# Mutating a minibinder against a Marinifilaceae acyl-CoA thioesterase

The target was an acyl-CoA thioesterase from Marinifilaceae, possibly a single domain of the protein.

Target sequence: MEFNHKKKIQIRFGDIDLMGHVNNGIQLSYLDLARMDYFEQVFGQVIKWSDSALIVAHLEIDYLSSITLKDKIEVHTKIYKIGNKSVGLFQNIVDVVTGEIKTKTSQVMVAYDQKLGGSMPVPETLKIRIREFEREVLIK

Starting binder sequence: HRRRDRVVDRIRVIRQLPGGDARAVDIDITPDGFTLPQVARDDGVTAMTVTAKPGSDFDPERTALSVARELLRSNPVLLTKEELADAED

Here is the predicted structure of the unmutated complex.
């Protein structure tokens, strides 16, 4: 699978647990940063919670090998599926030196109207931008 | 389709929210990893599935705890399985 979006992640000393590895929960924050960067690049704006937003509604994550402070990593992000009220995305944490996938994820994000308190259709303008950025995306 | 396989441990994560509300999640750990079960709300249940597969340094209890805490901290709204299914249509 090829990714068009790759975000370099700076590992912080505080991310490392007593076993010498990036805490598995902290890895989710790397995914969050990369996803926000993806949205800025693809949608042309930073999505903020105070507006209608895409929220993470489902996450599958495989921790394949540990990440240490000396590793050089990036998060690769792709939207692979567009539904009516949701998008499916993959995010992988990759060792940039070896190409090894250290953590592999798939996610479902739901378009959510925070003021009305419910899911909403993904705006057509966002769907168009996703299709322009991602050449092979499943449309529902 | 949901199947309870060989559970080797169960942990509960409790998060206090502003205003005195609390969220709790029970996590069943199996030899293949864990799935974060639905997080209970007053009006139903919420689903966030985390499947952590064994790696060389995988500690399922610590991983489940740290992931659950981060998901609850970073996600202001949790959807029920029904809400997720409706949104995916």

All structures and binding effects here, however plausible, were computed rather than measured.

## 1. T63Q, P76D, D86Q

Carrying T63Q, P76D and D86Q, the binder was predicted to attach less firmly than the baseline, the starting sequence. The mutations lengthened a polar side chain in the binder's first helix, replaced a rigid loop proline with an acid, and removed a charge from the second helix. Neither binder could be placed reliably on the target, so contacts offered no explanation.

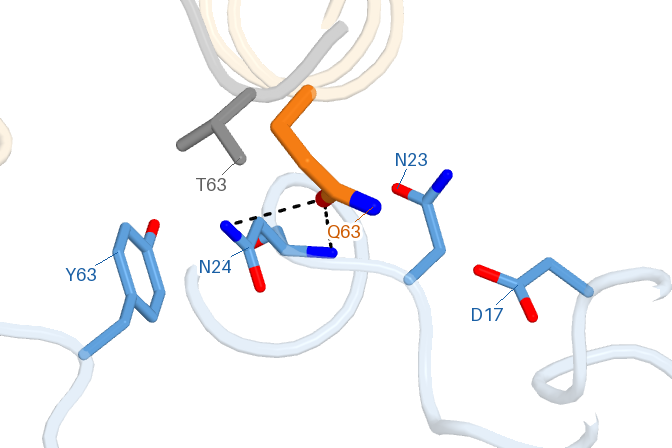
T63Q with target Asp17, Asn23, Asn24 and Tyr63, showing the old side chain in gray, the new one in orange and target residues in blue. Throughout, dashed lines are the polar contacts of just the one model drawn; the text counts only contacts that most of the models share.

## 2. A47L, V67Y, E88Q

Between the baseline and the variant with A47L, V67Y and E88Q, the better predicted binder was the baseline. The variant added bulk to the fourth strand and first helix and neutralized an acid near the C-terminus. Its placement remained uncertain, and no single mutation could be blamed.

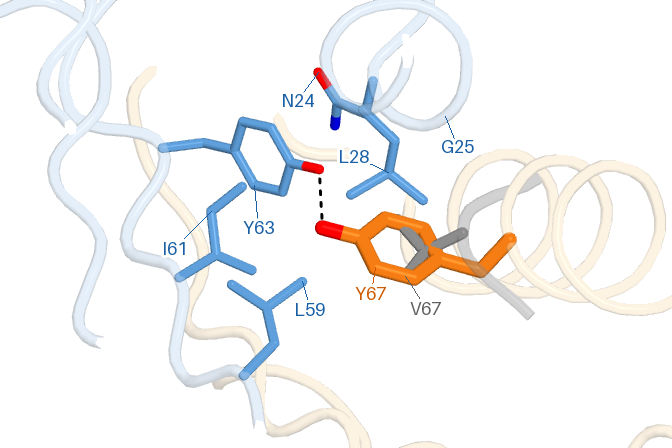
V67Y with target Asn24, Gly25, Leu28, Leu59, Ile61 and Tyr63.

## 3. A40D, V50I, G55R

In simulations of the complex, the variant with A40D, V50I and G55R was predicted to bind about as favorably as the baseline. Two binder loops gained charges and the fourth strand gained a methyl group, but no dependable binding mode emerged. The baseline was kept.

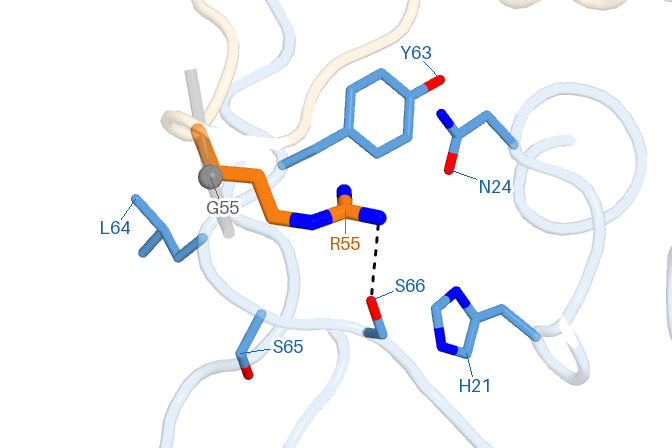
G55R with target His21, Asn24, Tyr63, Leu64, Ser65 and Ser66.

## 4. L71D, L79F, L84H

With L71D, L79F and L84H, the binder was expected to hold the target less firmly. Three binder leucines, in the first helix, the following loop and the second helix, became acidic, aromatic and polar, respectively. Losing hydrophobic side chains at 71 and 84 may have harmed the fold or a binding surface, but there were no trustworthy contacts to test that idea.

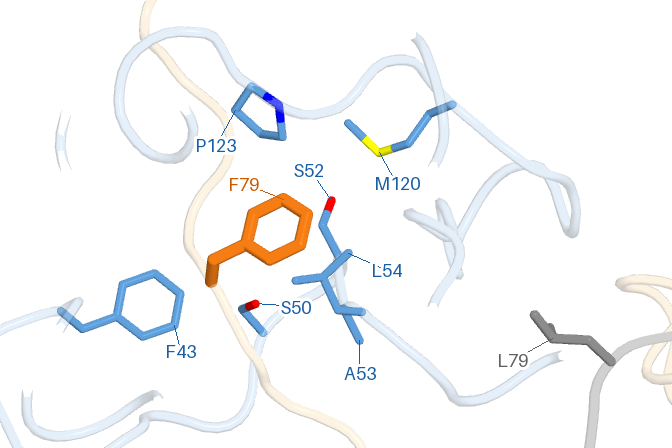
L79F, with the old binder laid onto the new pose, among target Phe43, Ser50, Ser52, Ala53, Leu54, Met120 and Pro123.

## 5. F58Y, T63S, E88M

Of the baseline and the variant with F58Y, T63S and E88M, neither was predicted to be the clearly better binder. Unlike the baseline, the variant did have assignable contacts. Its loop residue Tyr58 grazed target Asn24 and Tyr63, its Ser63 lay against target Asn24 and hydrogen-bonded to it, and its Met88 rested on target His58. These brought no clear advantage, and the mutations were dropped.

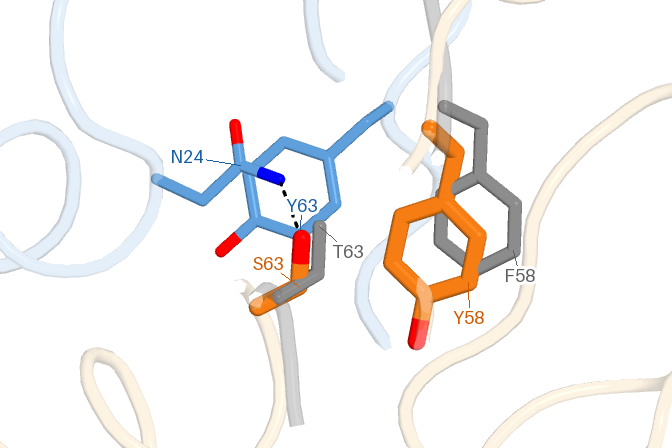
T63S and F58Y with target Asn24 and Tyr63.

## 6. V67M

In the modelled complex, the V67M variant was predicted to bind less favorably than the baseline. A compact, branched side chain in the binder's first helix became long and flexible while staying hydrophobic. With both placements uncertain, the result suggested only that hydrophobicity alone was insufficient here.

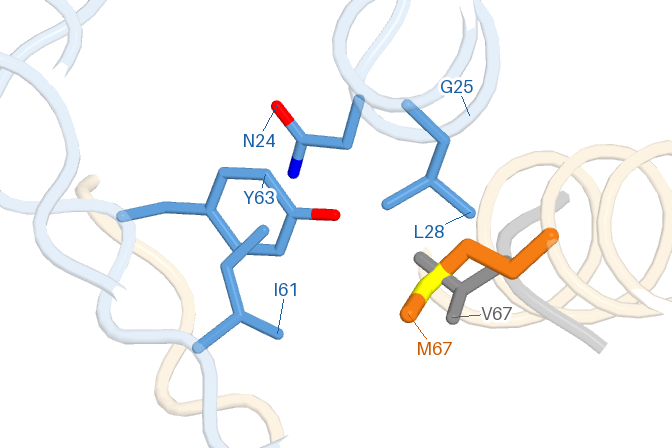
V67M with target Asn24, Gly25, Leu28, Ile61 and Tyr63.

## 7. D57Y

Carrying D57Y, the binder was predicted to attach with roughly equal firmness. The original loop aspartate had no reliable contacts, while the tyrosine brushed target His21, Ser65 and Ser66. Such glancing contact probably buried too little of the ring to matter, and Asp57 stayed.

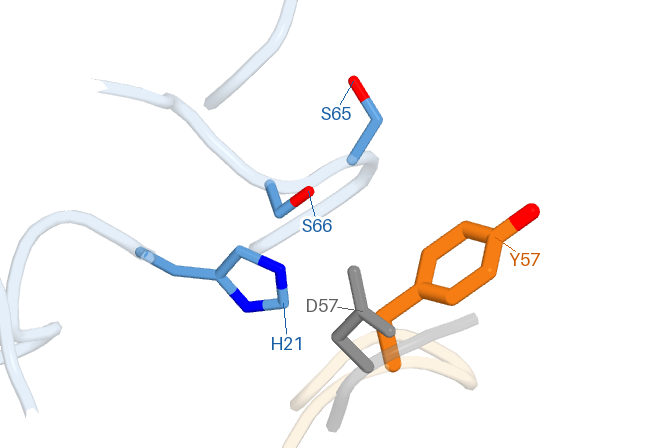
D57Y with target His21, Ser65 and Ser66.

## 8. V67W, L71I, E88Q

Of the baseline and the variant with V67W, L71I and E88Q, the computed preference went to the baseline. The binder's first helix received a large ring and, one turn later, a β-branched residue, while the second helix lost a charge. No interface was resolved. The decline fitted the earlier losses with larger residues at 67, though the other mutations could have contributed.

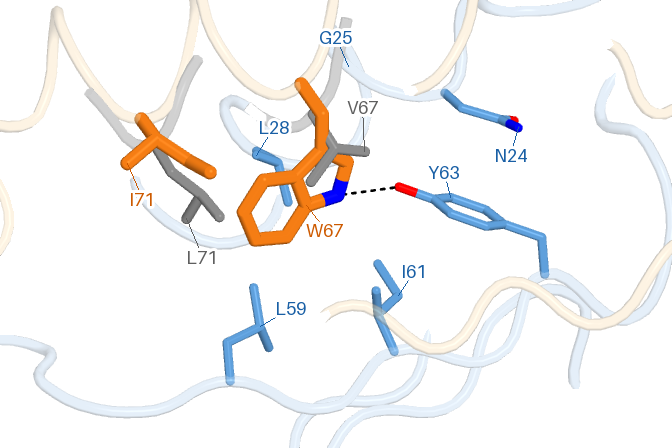
V67W and L71I with target Asn24, Gly25, Leu28, Leu59, Ile61 and Tyr63.

## 9. V67S

In simulations, the V67S variant was predicted to bind less favorably than the baseline. Again there were no dependable contacts to compare. Since small, polar serine and longer, nonpolar methionine had each lost on their own, binder position 67 appeared to need both the compact shape and the hydrophobicity of valine.

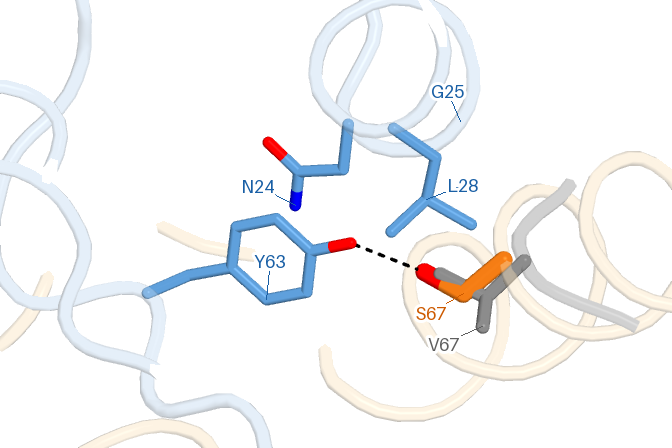
V67S with target Asn24, Gly25, Leu28 and Tyr63.

## 10. T51G, E70Y, E88I

With T51G, E70Y and E88I, the binder was expected to attach about as firmly as before. Glycine removed a strand-favoring side chain from the fourth strand, and each helix traded an acid for a more hydrophobic residue. The position on the target stayed unresolved, and opposing effects could have cancelled. None was kept.

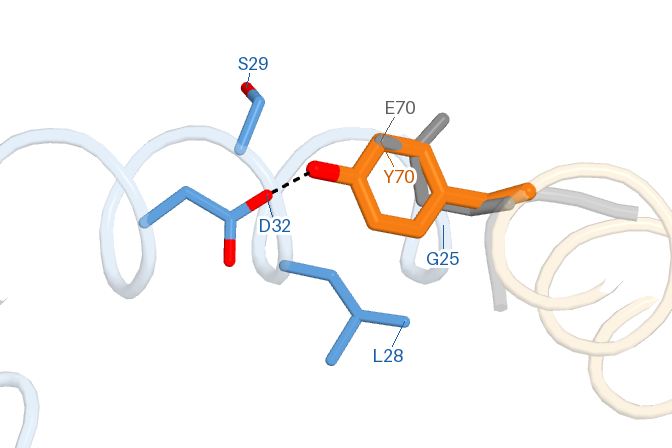
E70Y with target Gly25, Leu28, Ser29 and Asp32.

## 11. S66L

Between the baseline and the S66L variant, the better binder by prediction was the baseline. Leucine removed a hydroxyl from the binder's first helix and added bulk. Either change might have mattered, but neither model located the binder well enough to say.

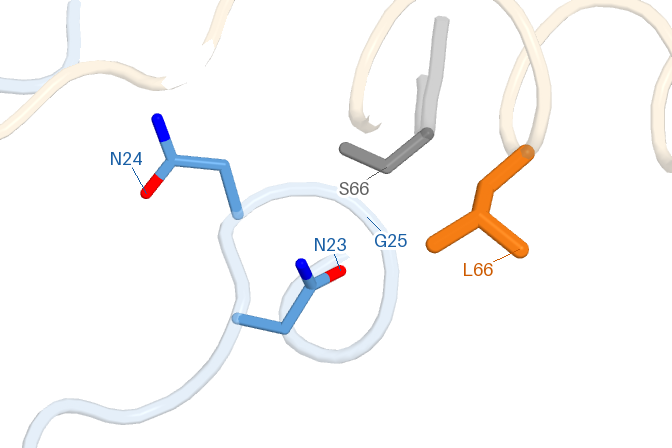
S66L with target Asn23, Asn24 and Gly25.

## 12. L79M

In the computed complex, the L79M variant bound about as favorably as the baseline. The methionine, in the loop between the binder's helices, lay against target Tyr112, whereas the leucine had no assignable partner. Exchanging similarly sized hydrophobic residues seemed tolerable, but Leu79 was retained.

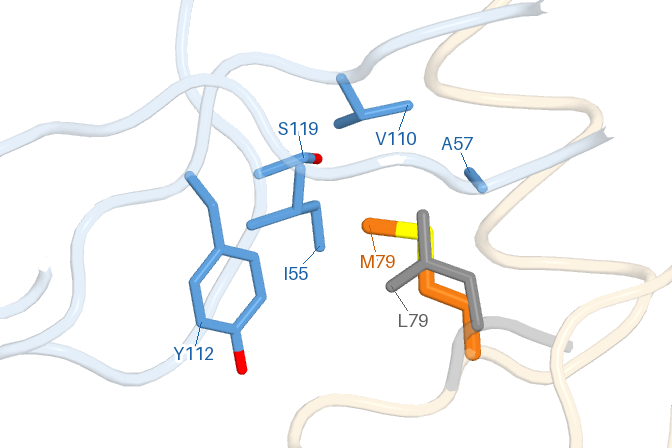
L79M with target Ile55, Ala57, Val110, Tyr112 and Ser119.

## 13. K53E, T63I, V67K

Carrying K53E, T63I and V67K, the binder was predicted to attach less firmly. A charge was reversed on the fourth strand, and the first helix lost a hydroxyl and gained a charge. Contacts could not be established. Losing binder Val67 was a plausible contributor, given the single mutations there, but was not isolated.

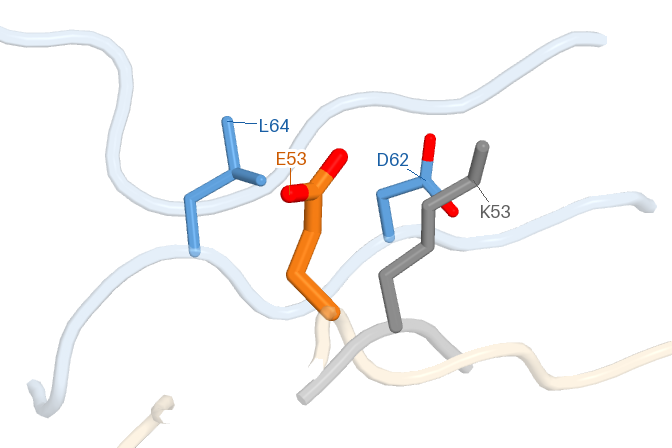
K53E with target Asp62 and Leu64.

## 14. T63S

Of the baseline and the T63S variant, neither came out ahead in predicted binding. Serine kept the hydroxyl at this position in the binder's first helix and shed only a methyl group. Alone, it did not reproduce the defined placement of design 5, and Thr63 remained.

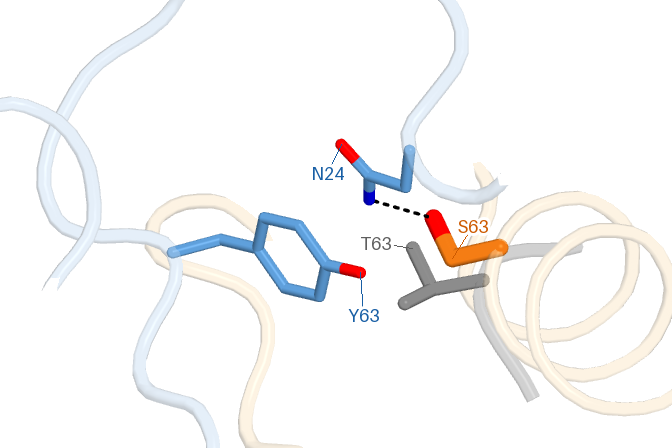
T63S with target Asn24 and Tyr63.

## 15. L79F

In simulations, the L79F variant was predicted to bind about as favorably as the baseline. The binder loop apparently tolerated an aromatic ring, although the binding mode stayed uncertain and the mutation was not kept. This suggested that the loss in design 4 had involved L71D, L84H or both.

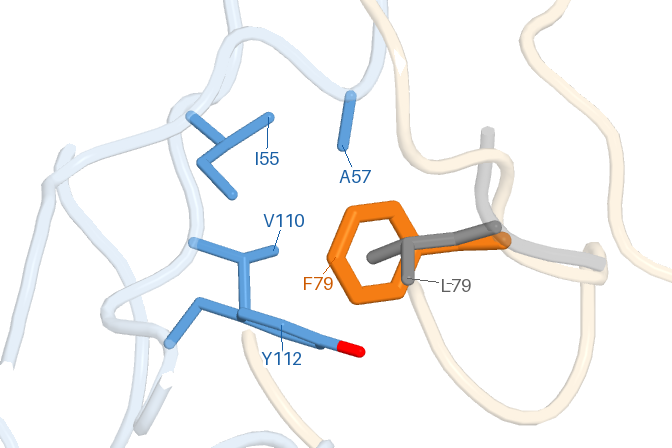
L79F with target Ile55, Ala57, Val110 and Tyr112.

## 16. P37R

With P37R, the binder was predicted to attach far more firmly, and this design became the baseline. The complex now had a defined arrangement, yet Arg37, in the binder's third strand, made no persistent contact with the target.

The benefit was therefore probably indirect. Proline lacks a backbone NH and fits poorly within a regular β-strand, so replacing it may have steadied the binder's sheet, whose fourth strand paired with the target. Whether arginine itself mattered was not tested.

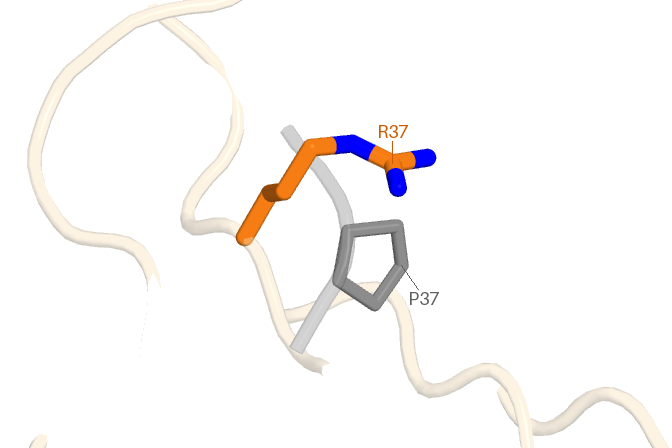
P37R, with no target residue close enough to be drawn.

## 17. T49V, P54L, G55A

Of the P37R baseline and the variant adding T49V, P54L and G55A, the far better predicted binder was the variant. It became the baseline, with all three mutations carried forward.

In the binder's fourth strand, Thr49 had rested on target His58 and formed a backbone hydrogen bond with target Leu59. Valine kept both and added backbone pairing with target Ala57. Binder Pro54 had only skimmed target Tyr63, whereas leucine packed against the ring. In the adjoining loop, Ala55 preserved glycine's backbone bond to target Tyr63 and added contact with target Leu64. Elsewhere, binder Val50 lost contact with target Ile61, and binder Glu70 with target Leu28.

Longer strand pairing, more nonpolar packing and the removal of a flexible glycine could together explain the gain, but the share of each mutation was unknown.

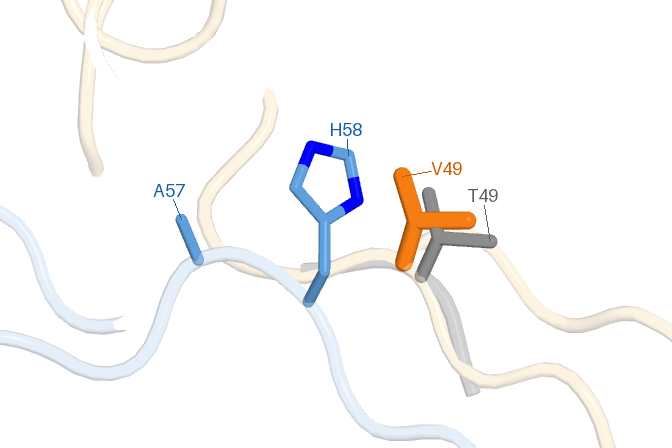
T49V with target Ala57 and His58.

## 18. T35G, T51H, L79F

In the modelled complex, the variant with T35G, T51H and L79F was predicted to bind less favorably than the new baseline, and it was set aside. Binder position 35, in the third strand, had no lasting target contact before or after. Binder His51 kept threonine's backbone bonds to target Leu59 and Ile61, and binder Phe79 met the same target residues as leucine: Ile55, Ala57, Val110 and Tyr112.

The contacts changed elsewhere. Binder Leu71 left target Leu28, and binder Glu83 stopped packing on target Gly118 and Ser119. In exchange, binder Glu70 reached target Leu28, while binder Ala87 gained contact with target Val110 and a backbone hydrogen bond to target Ser86. Replacing two strand-favoring threonines may have loosened the sheet and shifted the helices, though no mutation was isolated on this baseline.

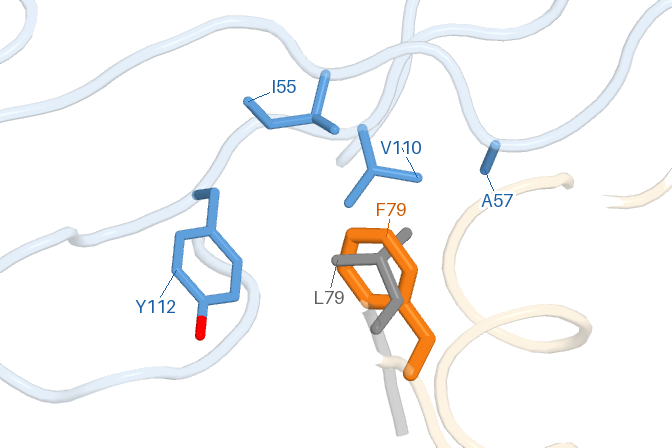
L79F with target Ile55, Ala57, Val110 and Tyr112.

## The resulting binder

Design 17 was the best overall, carrying P37R, T49V, P54L and G55A. It was predicted to bind far better than the start, with a confidently modelled interface.

Final binder sequence: HRRRDRVVDRIRVIRQLPGGDARAVDIDITPDGFTLRQVARDDGVTAMVVTAKLASDFDPERTALSVARELLRSNPVLLTKEELADAED

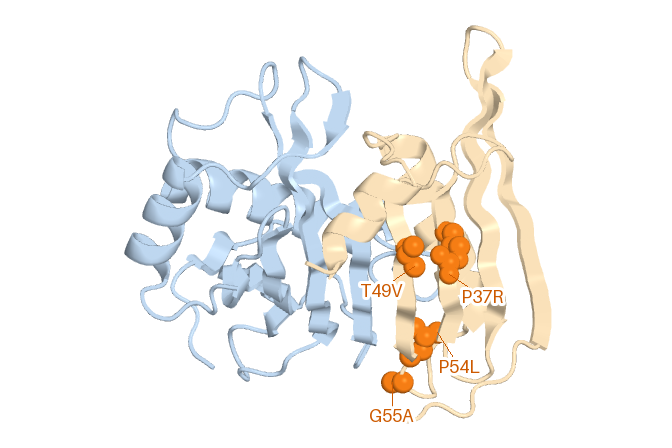
The whole final complex, with the target in pale blue, the binder in pale orange and side chains that differ from the start as orange spheres.

## What the predictions favor for this target

The predictions favored a binder strand paired along target Ala57, Leu59, Ile61 and Tyr63, through the backbone of binder Val49, Thr51, Lys53 and Ala55. Nonpolar side chains accompanied that pairing: binder Met48 on target Val56 and Leu59, Val49 on His58, Val50 on Leu59, Leu54 on Tyr63 and Ala55 on Leu64. Behind this strand, they favored arginine over proline at binder position 37, probably for the fold's sake.

Around target Asn24, Gly25 and Leu28, the best model combined hydroxyls with hydrophobic residues. Binder Thr63 hydrogen-bonded to Asn24 and binder Ser66 to the Gly25 backbone. Binder Val67 and Leu71 covered Leu28, while binder Phe58 lay against target Asn24, Tyr63, Ser65 and Ser66.

The target patch of Ile55, Ala57, Val108, Val110 and Tyr112 took hydrophobic residues, supplied by binder Val77, Leu79, Leu84 and Ala87. Acids suited its rim: binder Glu83 and Asp86 hydrogen-bonded to target Ser119, Asp86 formed a salt bridge with target Lys85, and binder Asp89 hydrogen-bonded to target Ser86 and the Lys85 backbone. Binder Glu70 sat near the like charge of target Asp32, a possible liability never tested alone.

The predictions argued against methionine or serine at binder position 67 and leucine at 66. Less directly, they disfavored aromatics or lysine at 67, polar residues at 71 and 84, and glycine at 35 combined with histidine at 51. All but the last came from binders of uncertain placement, so these cautions were tentative.